# Fitting a minibinder to a strand edge and a helical face

A site that combines an exposed β-strand with a helical face poses two chemical problems. The strand offers backbone hydrogen bonds that require a partner in register, while the helices mix nonpolar patches with charged groups that are costly to strip of water. Such a site occurs on the target, an SRPBCC domain-containing protein from Hamadaea, and a 69-residue minibinder is modelled against it. All structures and binding outcomes here are computed, and none comes from measurement.

Target sequence: MDYLHAAVELPGVTPAEALRTFTDATAVSGWWRGQLTFEPHPGGRYQVDFSQLGSALTGRVVDYDPALRLVFTWQWDGTGPTYQVAVTPEEVEDGSRLRITHGPYSDSAEDLEERKSHEDGWAFFLPRLAAQAASVTGDEPA

Starting binder sequence: RRRRTYYRLINGILFRVTLFIDDDGSTEIVVTVLPPGTVIDDDDDDGELIVEDDDAAFNRFMRRFFNFR

Modelled complex:
Amino acid sequence: MDYLHAAVELPGVTPAEALRTFTDATAVSGWWRGQLTFEPHPGGRYQVDFSQLGSALTGRVVDYDPALRLVFTWQWDGTGPTYQVAVTPEEVEDGSRLRITHGPYSDSAEDLEERKSHEDGWAFFLPRLAAQAASVTGDEPA
Amino acid sequence: RRRRTYYRLINGILFRVTLFIDDDGSTEIVVTVLPPGTVIDDDDDDGELIVEDDDAAFNRFMRRFFNFR
Repeated sequence: MDYLHAAVELPGVTPAEALRTFTDATAVSGWWRGQLTFEPHPGGRYQVDFSQLGSALTGRVVDYDPALRLVFTWQWDGTGPTYQVAVTPEEVEDGSRLRITHGPYSDSAEDLEERKSHEDGWAFFLPRLAAQAASVTGDEPA
Repeated sequence: RRRRTYYRLINGILFRVTLFIDDDGSTEIVVTVLPPGTVIDDDDDDGELIVEDDDAAFNRFMRRFFNFR
């Protein structure tokens, strides 16, 4: 069993702002182009509808602290393989870094294909998340 | 530790995307924001610039990676 790891630098973005890229519906509608349903407690819904595809990420909140982390389950359309995603911001000198852990994956052919798809997806979408976060922080208060 | 690197340009911001592949087959993806004016050396055999912010690329990656039925 193995995990996918990803990280994205977010200069000028606080850890709490970084985490809101996954918990704020306006943010998710931008970088991911999805409609978020988020109930902010363990057992609550974490669902992202992608209406242009007719598909949804269907999940449940496993753990949530608005300052520390979000952990949710990941399954497309309520079927197929289920994974867990942990999103954890960390403070760094000039902003924050958002870490993502996704898995676990077995060595089965299905999980190897899923892992590659998820790697390619994060590699495509995390730069969009970062570019969006940079635009929002351009209006920092004095 | 092996790696593959490519670059993304989005809204005037240059990103370096690095995929690290460990000996046990595990992977890590690191997305780095590069300073304005950074010059990419095209002699880098494992690097490639992708200027990609149109709807066709977005839909291709969405269809490929998040459309599991």

Initially, the binder's third strand pairs with the target's His5, Ala7 and Glu9. Its first two strands cover the target helix around Pro127, and its own helix lies against the target's Phe124 and Phe125. Each variant is compared with the parent, the best design so far. Edited positions always belong to the binder.

## Thr32Lys/Phe58Asp

With Thr32Lys/Phe58Asp in the binder, predicted affinity holds. Lys32 keeps the third strand's contact with the target's Glu9. In the binder helix, Asp58 gives up the ring's packing against the target's Arg33, Phe124, Phe125 and Arg128. Binder Phe65 now reaches that Phe124, perhaps compensating, but the parent is kept.

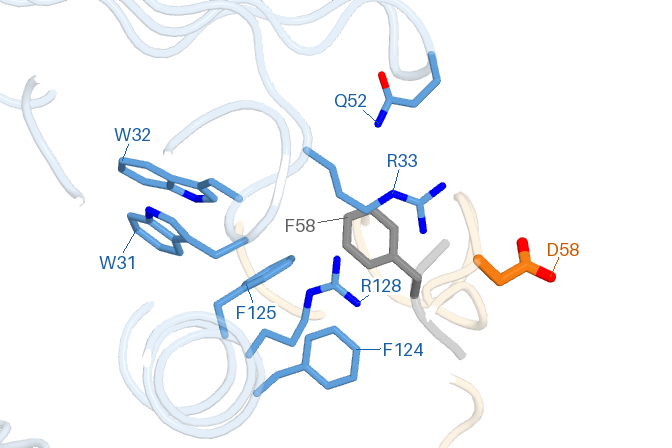
Phe58Asp near the target's Arg33, Phe124 and Phe125, with the old side chain gray, the new one orange and target residues blue. These views use one predicted model apiece and draw its polar contacts as dashes; the text goes by what most predictions agree on, which may be fewer bonds.

## Glu52Arg

Variant Glu52Arg is modelled as equivalent to the parent. This loop position only grazes the target's Phe124 with either side chain, which may explain why reversing its charge matters little.

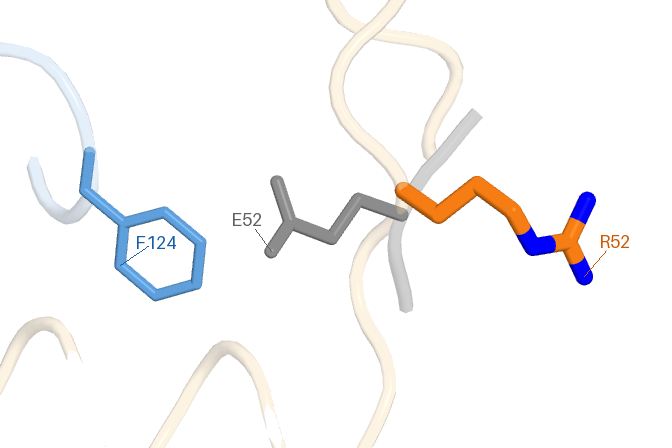
Glu52Arg beside the target's Phe124.

## Phe15Ile/Thr27Val

Against the target, the Phe15Ile/Thr27Val variant is predicted to perform better, and it becomes the parent. On the second strand, Ile15 covers the target's Pro127, Ala130 and Ala131, as phenylalanine did. On the third, Val27 loses threonine's hydrogen bonds to the target's Arg115 and Glu119 and its pairing with His5, but rests against Glu119 and bonds to it through the backbone. Binder Ile29 also gains the target's Trp122. A closer nonpolar fit is plausible, although neither edit can be credited alone.

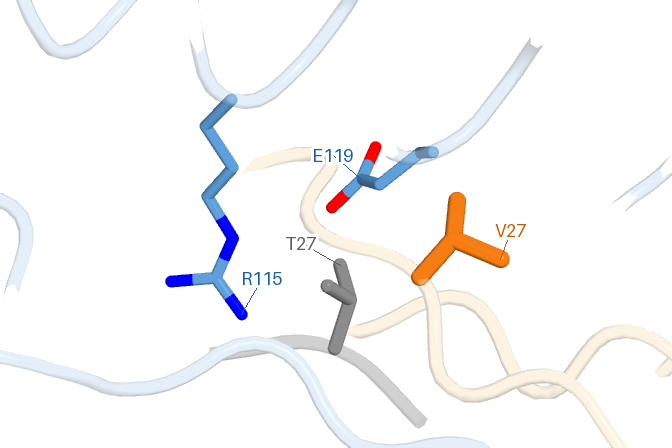
Thr27Val with the target's Arg115 and Glu119.

## Val31Ala

Given Val31Ala, computed binding stays level. The smaller third-strand residue loses the target's Val8 but still touches Leu126 and Pro127 and pairs with Ala7 and Glu9. Backbone pairing may matter more here than side-chain bulk.

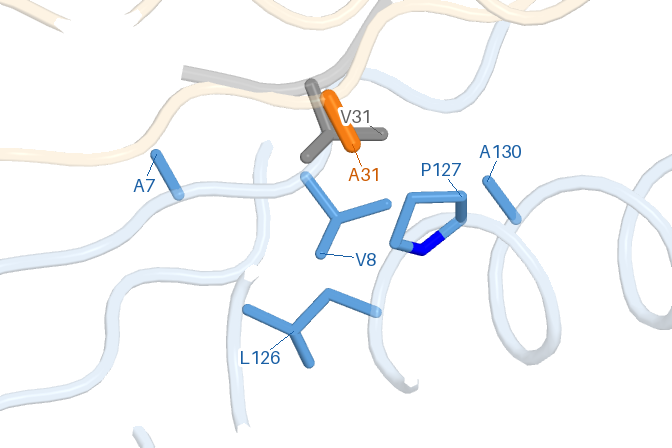
Val31Ala among the target's Ala7, Val8, Leu126 and Pro127.

## Phe61Glu

Phe61Glu brings no predicted change in binding. The helix's ring lay across the target's Asp120, Phe124 and Phe125, whereas glutamate touches only Phe124. A new salt bridge from binder Glu52 to the target's Arg128 replaces one from binder Asp53, suggesting that the interface adjusts.

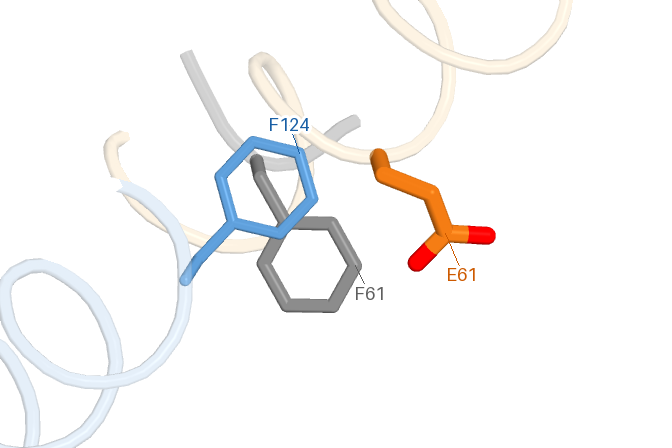
Phe61Glu near the target's Phe124, with the old binder superimposed on the new pose.

## Arg64Lys

Arg64Lys probably makes no difference to modelled binding. Both side chains extend from the binder helix to form a salt bridge with the target's Asp120, so the exchange preserves the local chemistry.

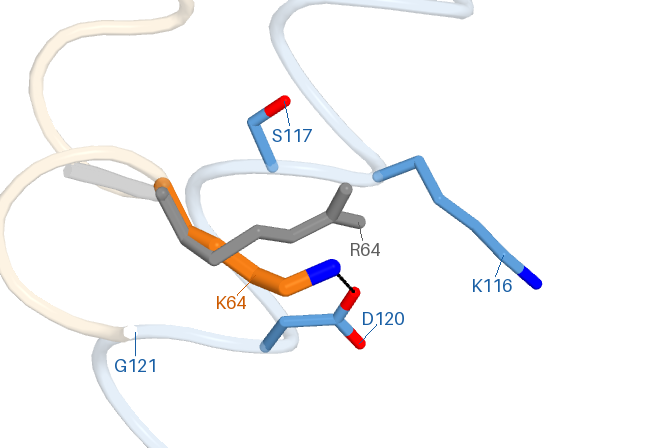
Arg64Lys with the target's Ser117, Asp120 and Gly121.

## Phe61Asn

When Phe61Asn enters the binder, predicted affinity is maintained. Like glutamate, asparagine retains only the target's Phe124. Binder Phe65 picks up the target's Asp120 and Phe124, possibly covering for the missing ring.

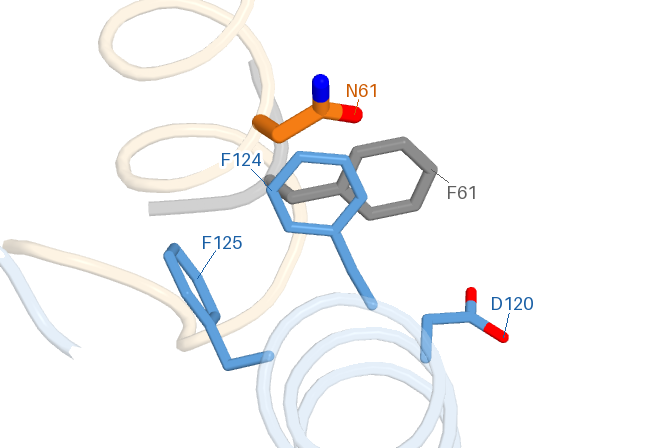
Phe61Asn with the target's Asp120, Phe124 and Phe125.

## Val27Leu

Variant Val27Leu behaves like the parent in the prediction. Leucine still leans on the target's Glu119 but loses the backbone hydrogen bond to it. That bond appears dispensable, and the position accommodates a larger aliphatic group.

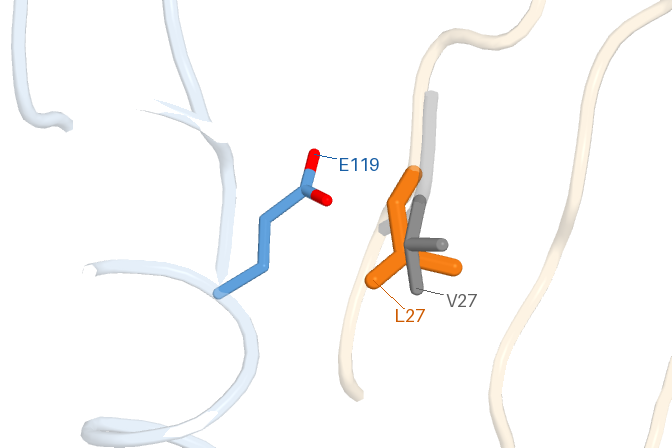
Val27Leu beside the target's Glu119.

## Phe58Glu/Phe66Thr

The Phe58Glu/Phe66Thr variant is expected to perform on par with the parent. Glu58 trades contact with the target's Trp32 and Phe125 for a salt bridge to Arg33, while binder Asp55 loses its own bridge there. Thr66 merely brushes the target's Leu53, where the ring also met Phe50, Ser55 and Trp76. The contacts do not explain why removing both helix rings costs so little.

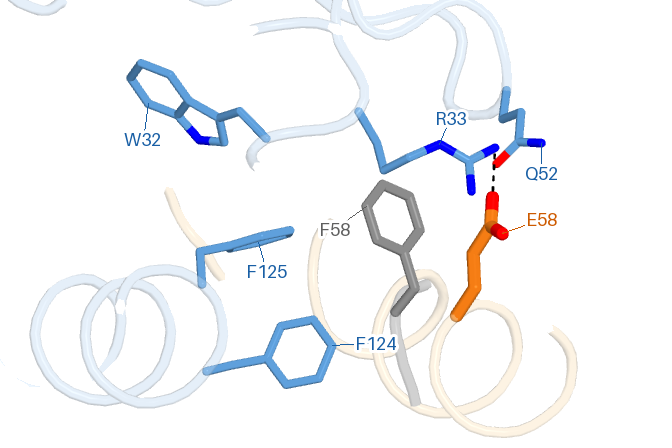
Phe58Glu with the target's Trp32, Arg33 and Phe125.

## Ile29Ala/Met62Phe

With Ile29Ala/Met62Phe, predicted binding remains steady. On the third strand, Ala29 loses packing against the target's Ala6, Glu119, Trp122 and Ala123, keeping only the backbone pairing with Ala7. In the helix, Phe62 adds the target's Arg33 and Gln52 to methionine's contacts with Phe50, Leu53 and Phe125. The edits may offset each other, or each may matter little.

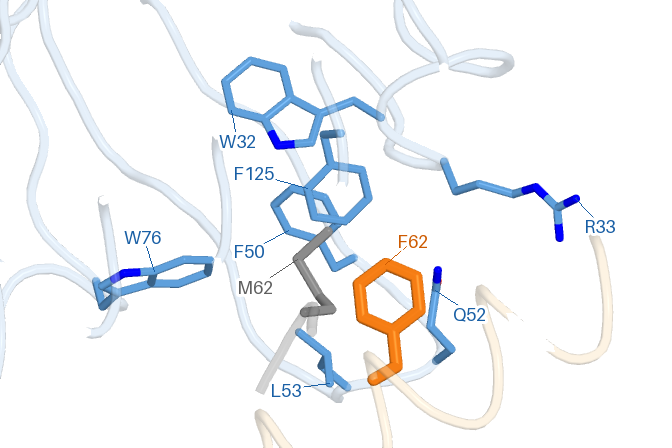
Met62Phe among the target's Arg33, Phe50, Gln52, Leu53 and Phe125.

## Arg64Glu

For Arg64Glu, the prediction is unchanged binding. Glutamate abandons the salt bridge to the target's Asp120 and finds no lasting partner. Binder Asp54 meanwhile bridges to the target's Arg33 and Arg128. As with lysine, the result suggests that position 64 has little influence, perhaps because water competes for an exposed ion pair.

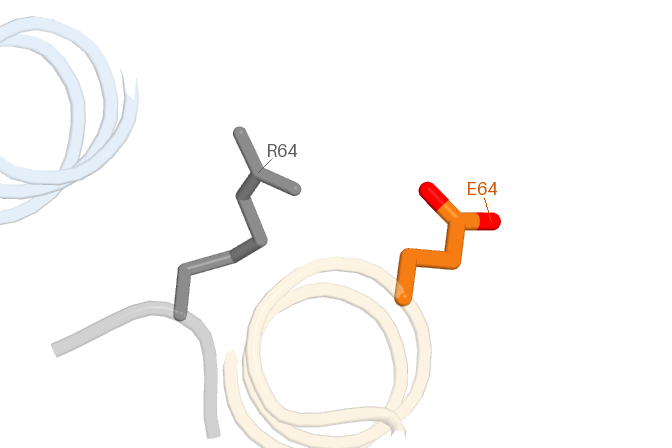
Arg64Glu, with the old binder overlaid on the new pose and no target residue near enough to draw.

## Ile10Leu/Ile29Val

Ile10Leu/Ile29Val probably leaves computed binding where it was. On the first strand, Leu10 preserves contact with the target's Pro127, Arg128 and Ala131. Val29 keeps the backbone pairing with the target's His5 and Ala7, but its side chain reaches only Ala123. Both edits conserve aliphatic character, which may suffice.

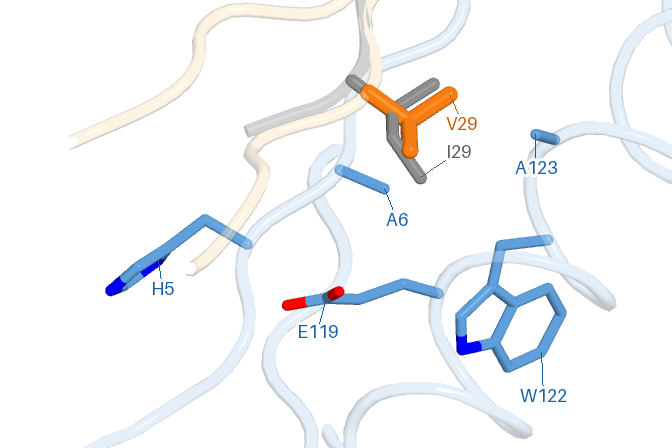
Ile29Val with the target's His5, Ala6, Glu119, Trp122 and Ala123.

## Phe61Leu

Putting Phe61Leu into the binder leaves predicted affinity about the same. Leucine covers the target's Asp120, Phe124 and Phe125 and adds Gly121. Since polar replacements are also tolerated, this position seems to require neither a ring nor extensive nonpolar contact.

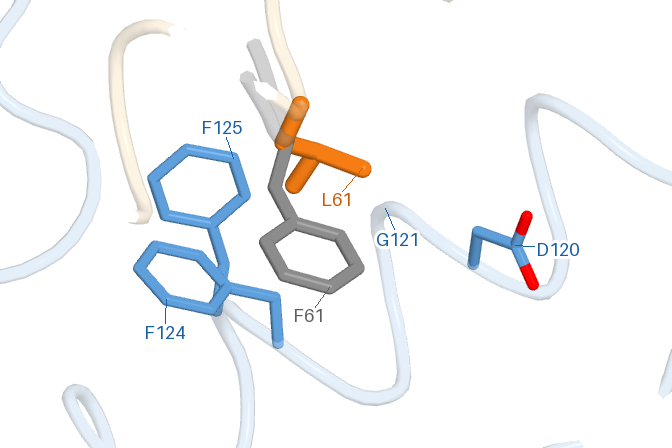
Phe61Leu against the target's Asp120, Gly121, Phe124 and Phe125.

## Arg8Leu

Variant Arg8Leu is predicted to be an improved binder and is carried forward as the parent. On the first strand, arginine touched the target's Phe124 and Pro127 and hydrogen-bonded to the Phe124 backbone. Leucine keeps only Pro127. A plausible inference is that it covers the nonpolar proline ring without the cost of holding a positive charge near the target's Arg128. Binder Asp54 gains salt bridges to the target's Arg33 and Arg128, but these also arise in variants that show no improvement.

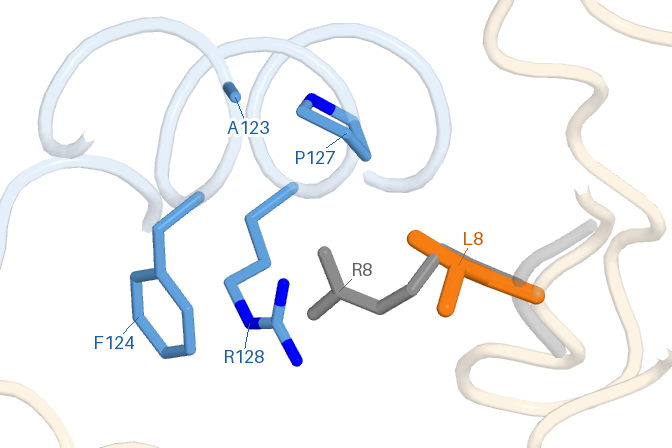
Arg8Leu with the target's Ala123, Phe124, Pro127 and Arg128.

## Phe65Gly/Phe66Leu

In the model, the Phe65Gly/Phe66Leu variant performs comparably to the new parent. At the end of the binder helix, Gly65 loses the target's Trp76, and Leu66 leaves Leu53 to skim Asp120. Binder Phe68 gains the target's Trp32, Trp74 and His118, so the tail may simply substitute another ring.

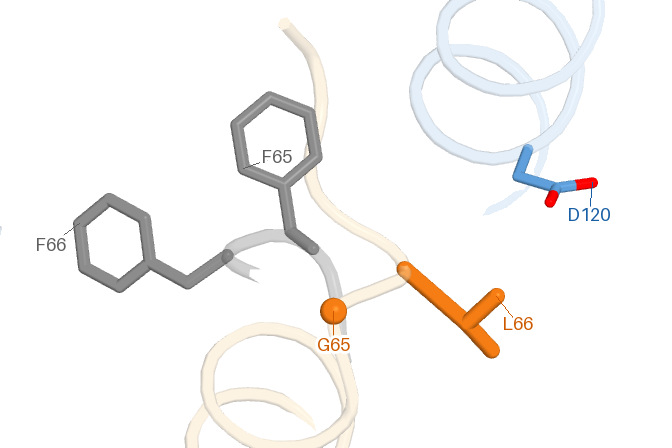
Phe65Gly/Phe66Leu near the target's Asp120, with the old binder superimposed on the new pose.

## Val27Asn/Asp54Thr

Given Val27Asn/Asp54Thr, predicted binding drops, and the parent is retained. Asn27 hydrogen-bonds to the target's Glu119 and pairs with the His5 backbone. At the start of the binder helix, Thr54 loses the salt bridges to the target's Arg33 and Arg128, although binder Glu52 takes up the latter. The penalty could come from desolvating a polar amide at 27, losing the acid at 54, or both.

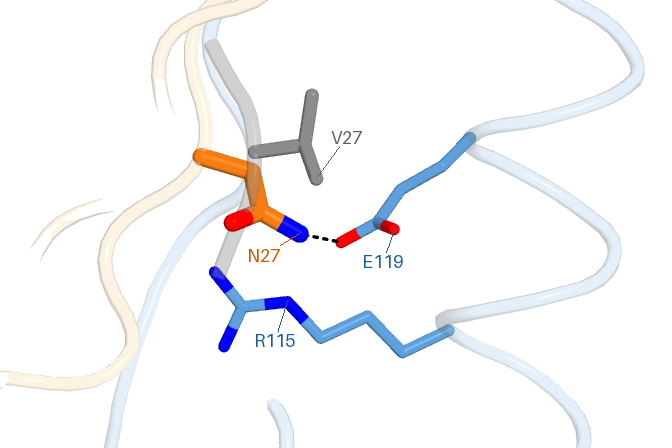
Val27Asn with the target's Arg115 and Glu119.

## Ile13Val

Ile13Val yields no change in computed binding. Either second-strand side chain rests on the target's Ala131 and Ala134, a shallow patch that valine seems large enough to cover.

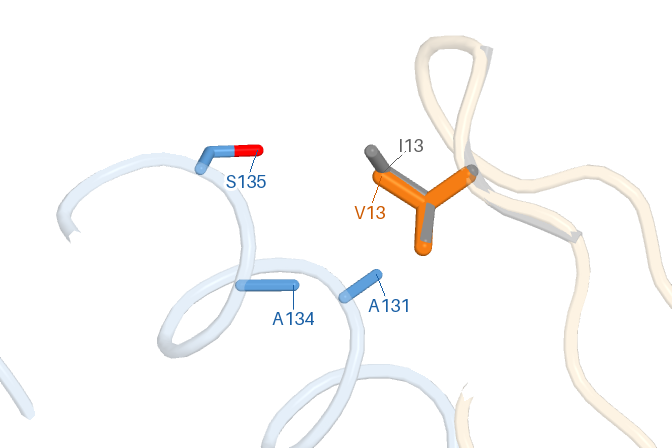
Ile13Val near the target's Ala131, Ala134 and Ser135.

## Val31Ala/Phe66Ala

Val31Ala/Phe66Ala probably has little effect on predicted binding. Ala31 loses the target's Val8 and Leu126 but retains Pro127 and the pairing with Ala7 and Glu9. Ala66 keeps only a faint contact with the target's Leu53. Both positions again appear tolerant of smaller residues.

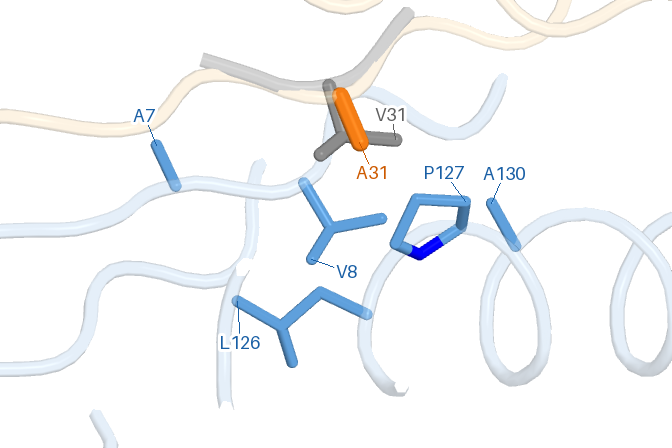
Val31Ala among the target's Ala7, Val8, Leu126 and Pro127.

## Ile15Phe/Val27Thr

When Ile15Phe/Val27Thr is introduced, predicted affinity falls, and the parent stands. Phe15 meets the same target residues as isoleucine, while Thr27 adds a hydrogen bond to the target's Glu119. Nearby packing thins, as binder Ile13, Ile29 and Val31 lose the target's Ala134, Trp122 and Leu126, respectively. This reversal supports the benefit of the Ile15/Val27 pair without separating its members.

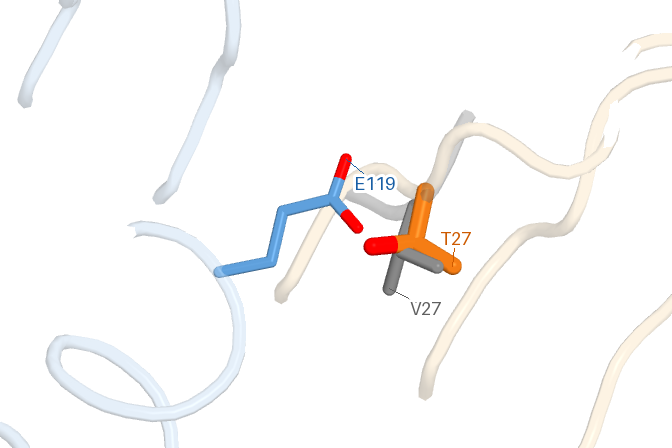
Val27Thr beside the target's Glu119.

## The final design

The best design carries Arg8Leu/Phe15Ile/Thr27Val. It is predicted to bind far better than the starting design, and its interface is modelled with confidence.

Final binder sequence: RRRRTYYLLINGILIRVTLFIDDDGSVEIVVTVLPPGTVIDDDDDDGELIVEDDDAAFNRFMRRFFNFR

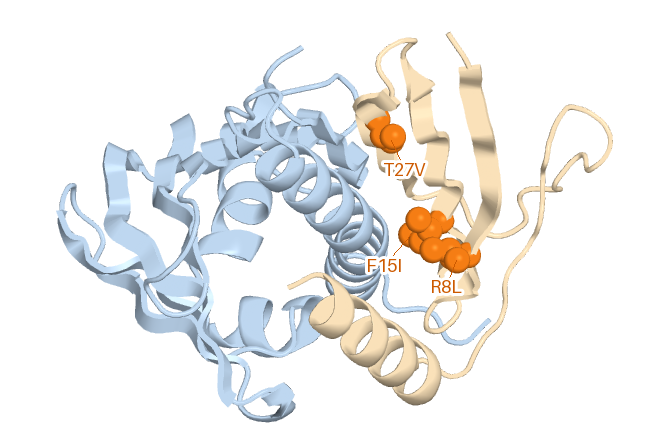
The final complex, with the target pale blue, the binder pale orange and side chains that differ from the start as orange spheres.

## What the target asks of a binder

The predictions favor a paired strand edge flanked by aliphatic side chains. Binder positions 29 and 31 supply backbone hydrogen bonds to the target's His5, Ala7 and Glu9, and both accept smaller residues in the variants tried. Binder positions 8, 10, 13 and 15 cover the target helix from Pro127 to Ala134. Leucine is favored over arginine at 8, the only improvement traced to a single edit. Isoleucine or leucine serves at 10, and isoleucine or valine at 13. Isoleucine at 15 is favored together with valine at 27, where leucine is also accepted.

The binder helix meets the target's Phe124, Phe125, Leu53 and Trp76 through positions 58, 61, 62, 65 and 66, yet none of its phenylalanines there appears individually essential. Nor does a positive charge at 64. Aspartate at 54 complements the target's Arg33 and Arg128 and is prudent to keep, although its contribution is not isolated.

The choices to avoid are arginine at 8, phenylalanine at 15 combined with threonine at 27, and asparagine at 27 combined with threonine at 54. At positions 8 and 27, the designs with better predicted binding carry nonpolar side chains, even where a polar one offers an extra hydrogen bond.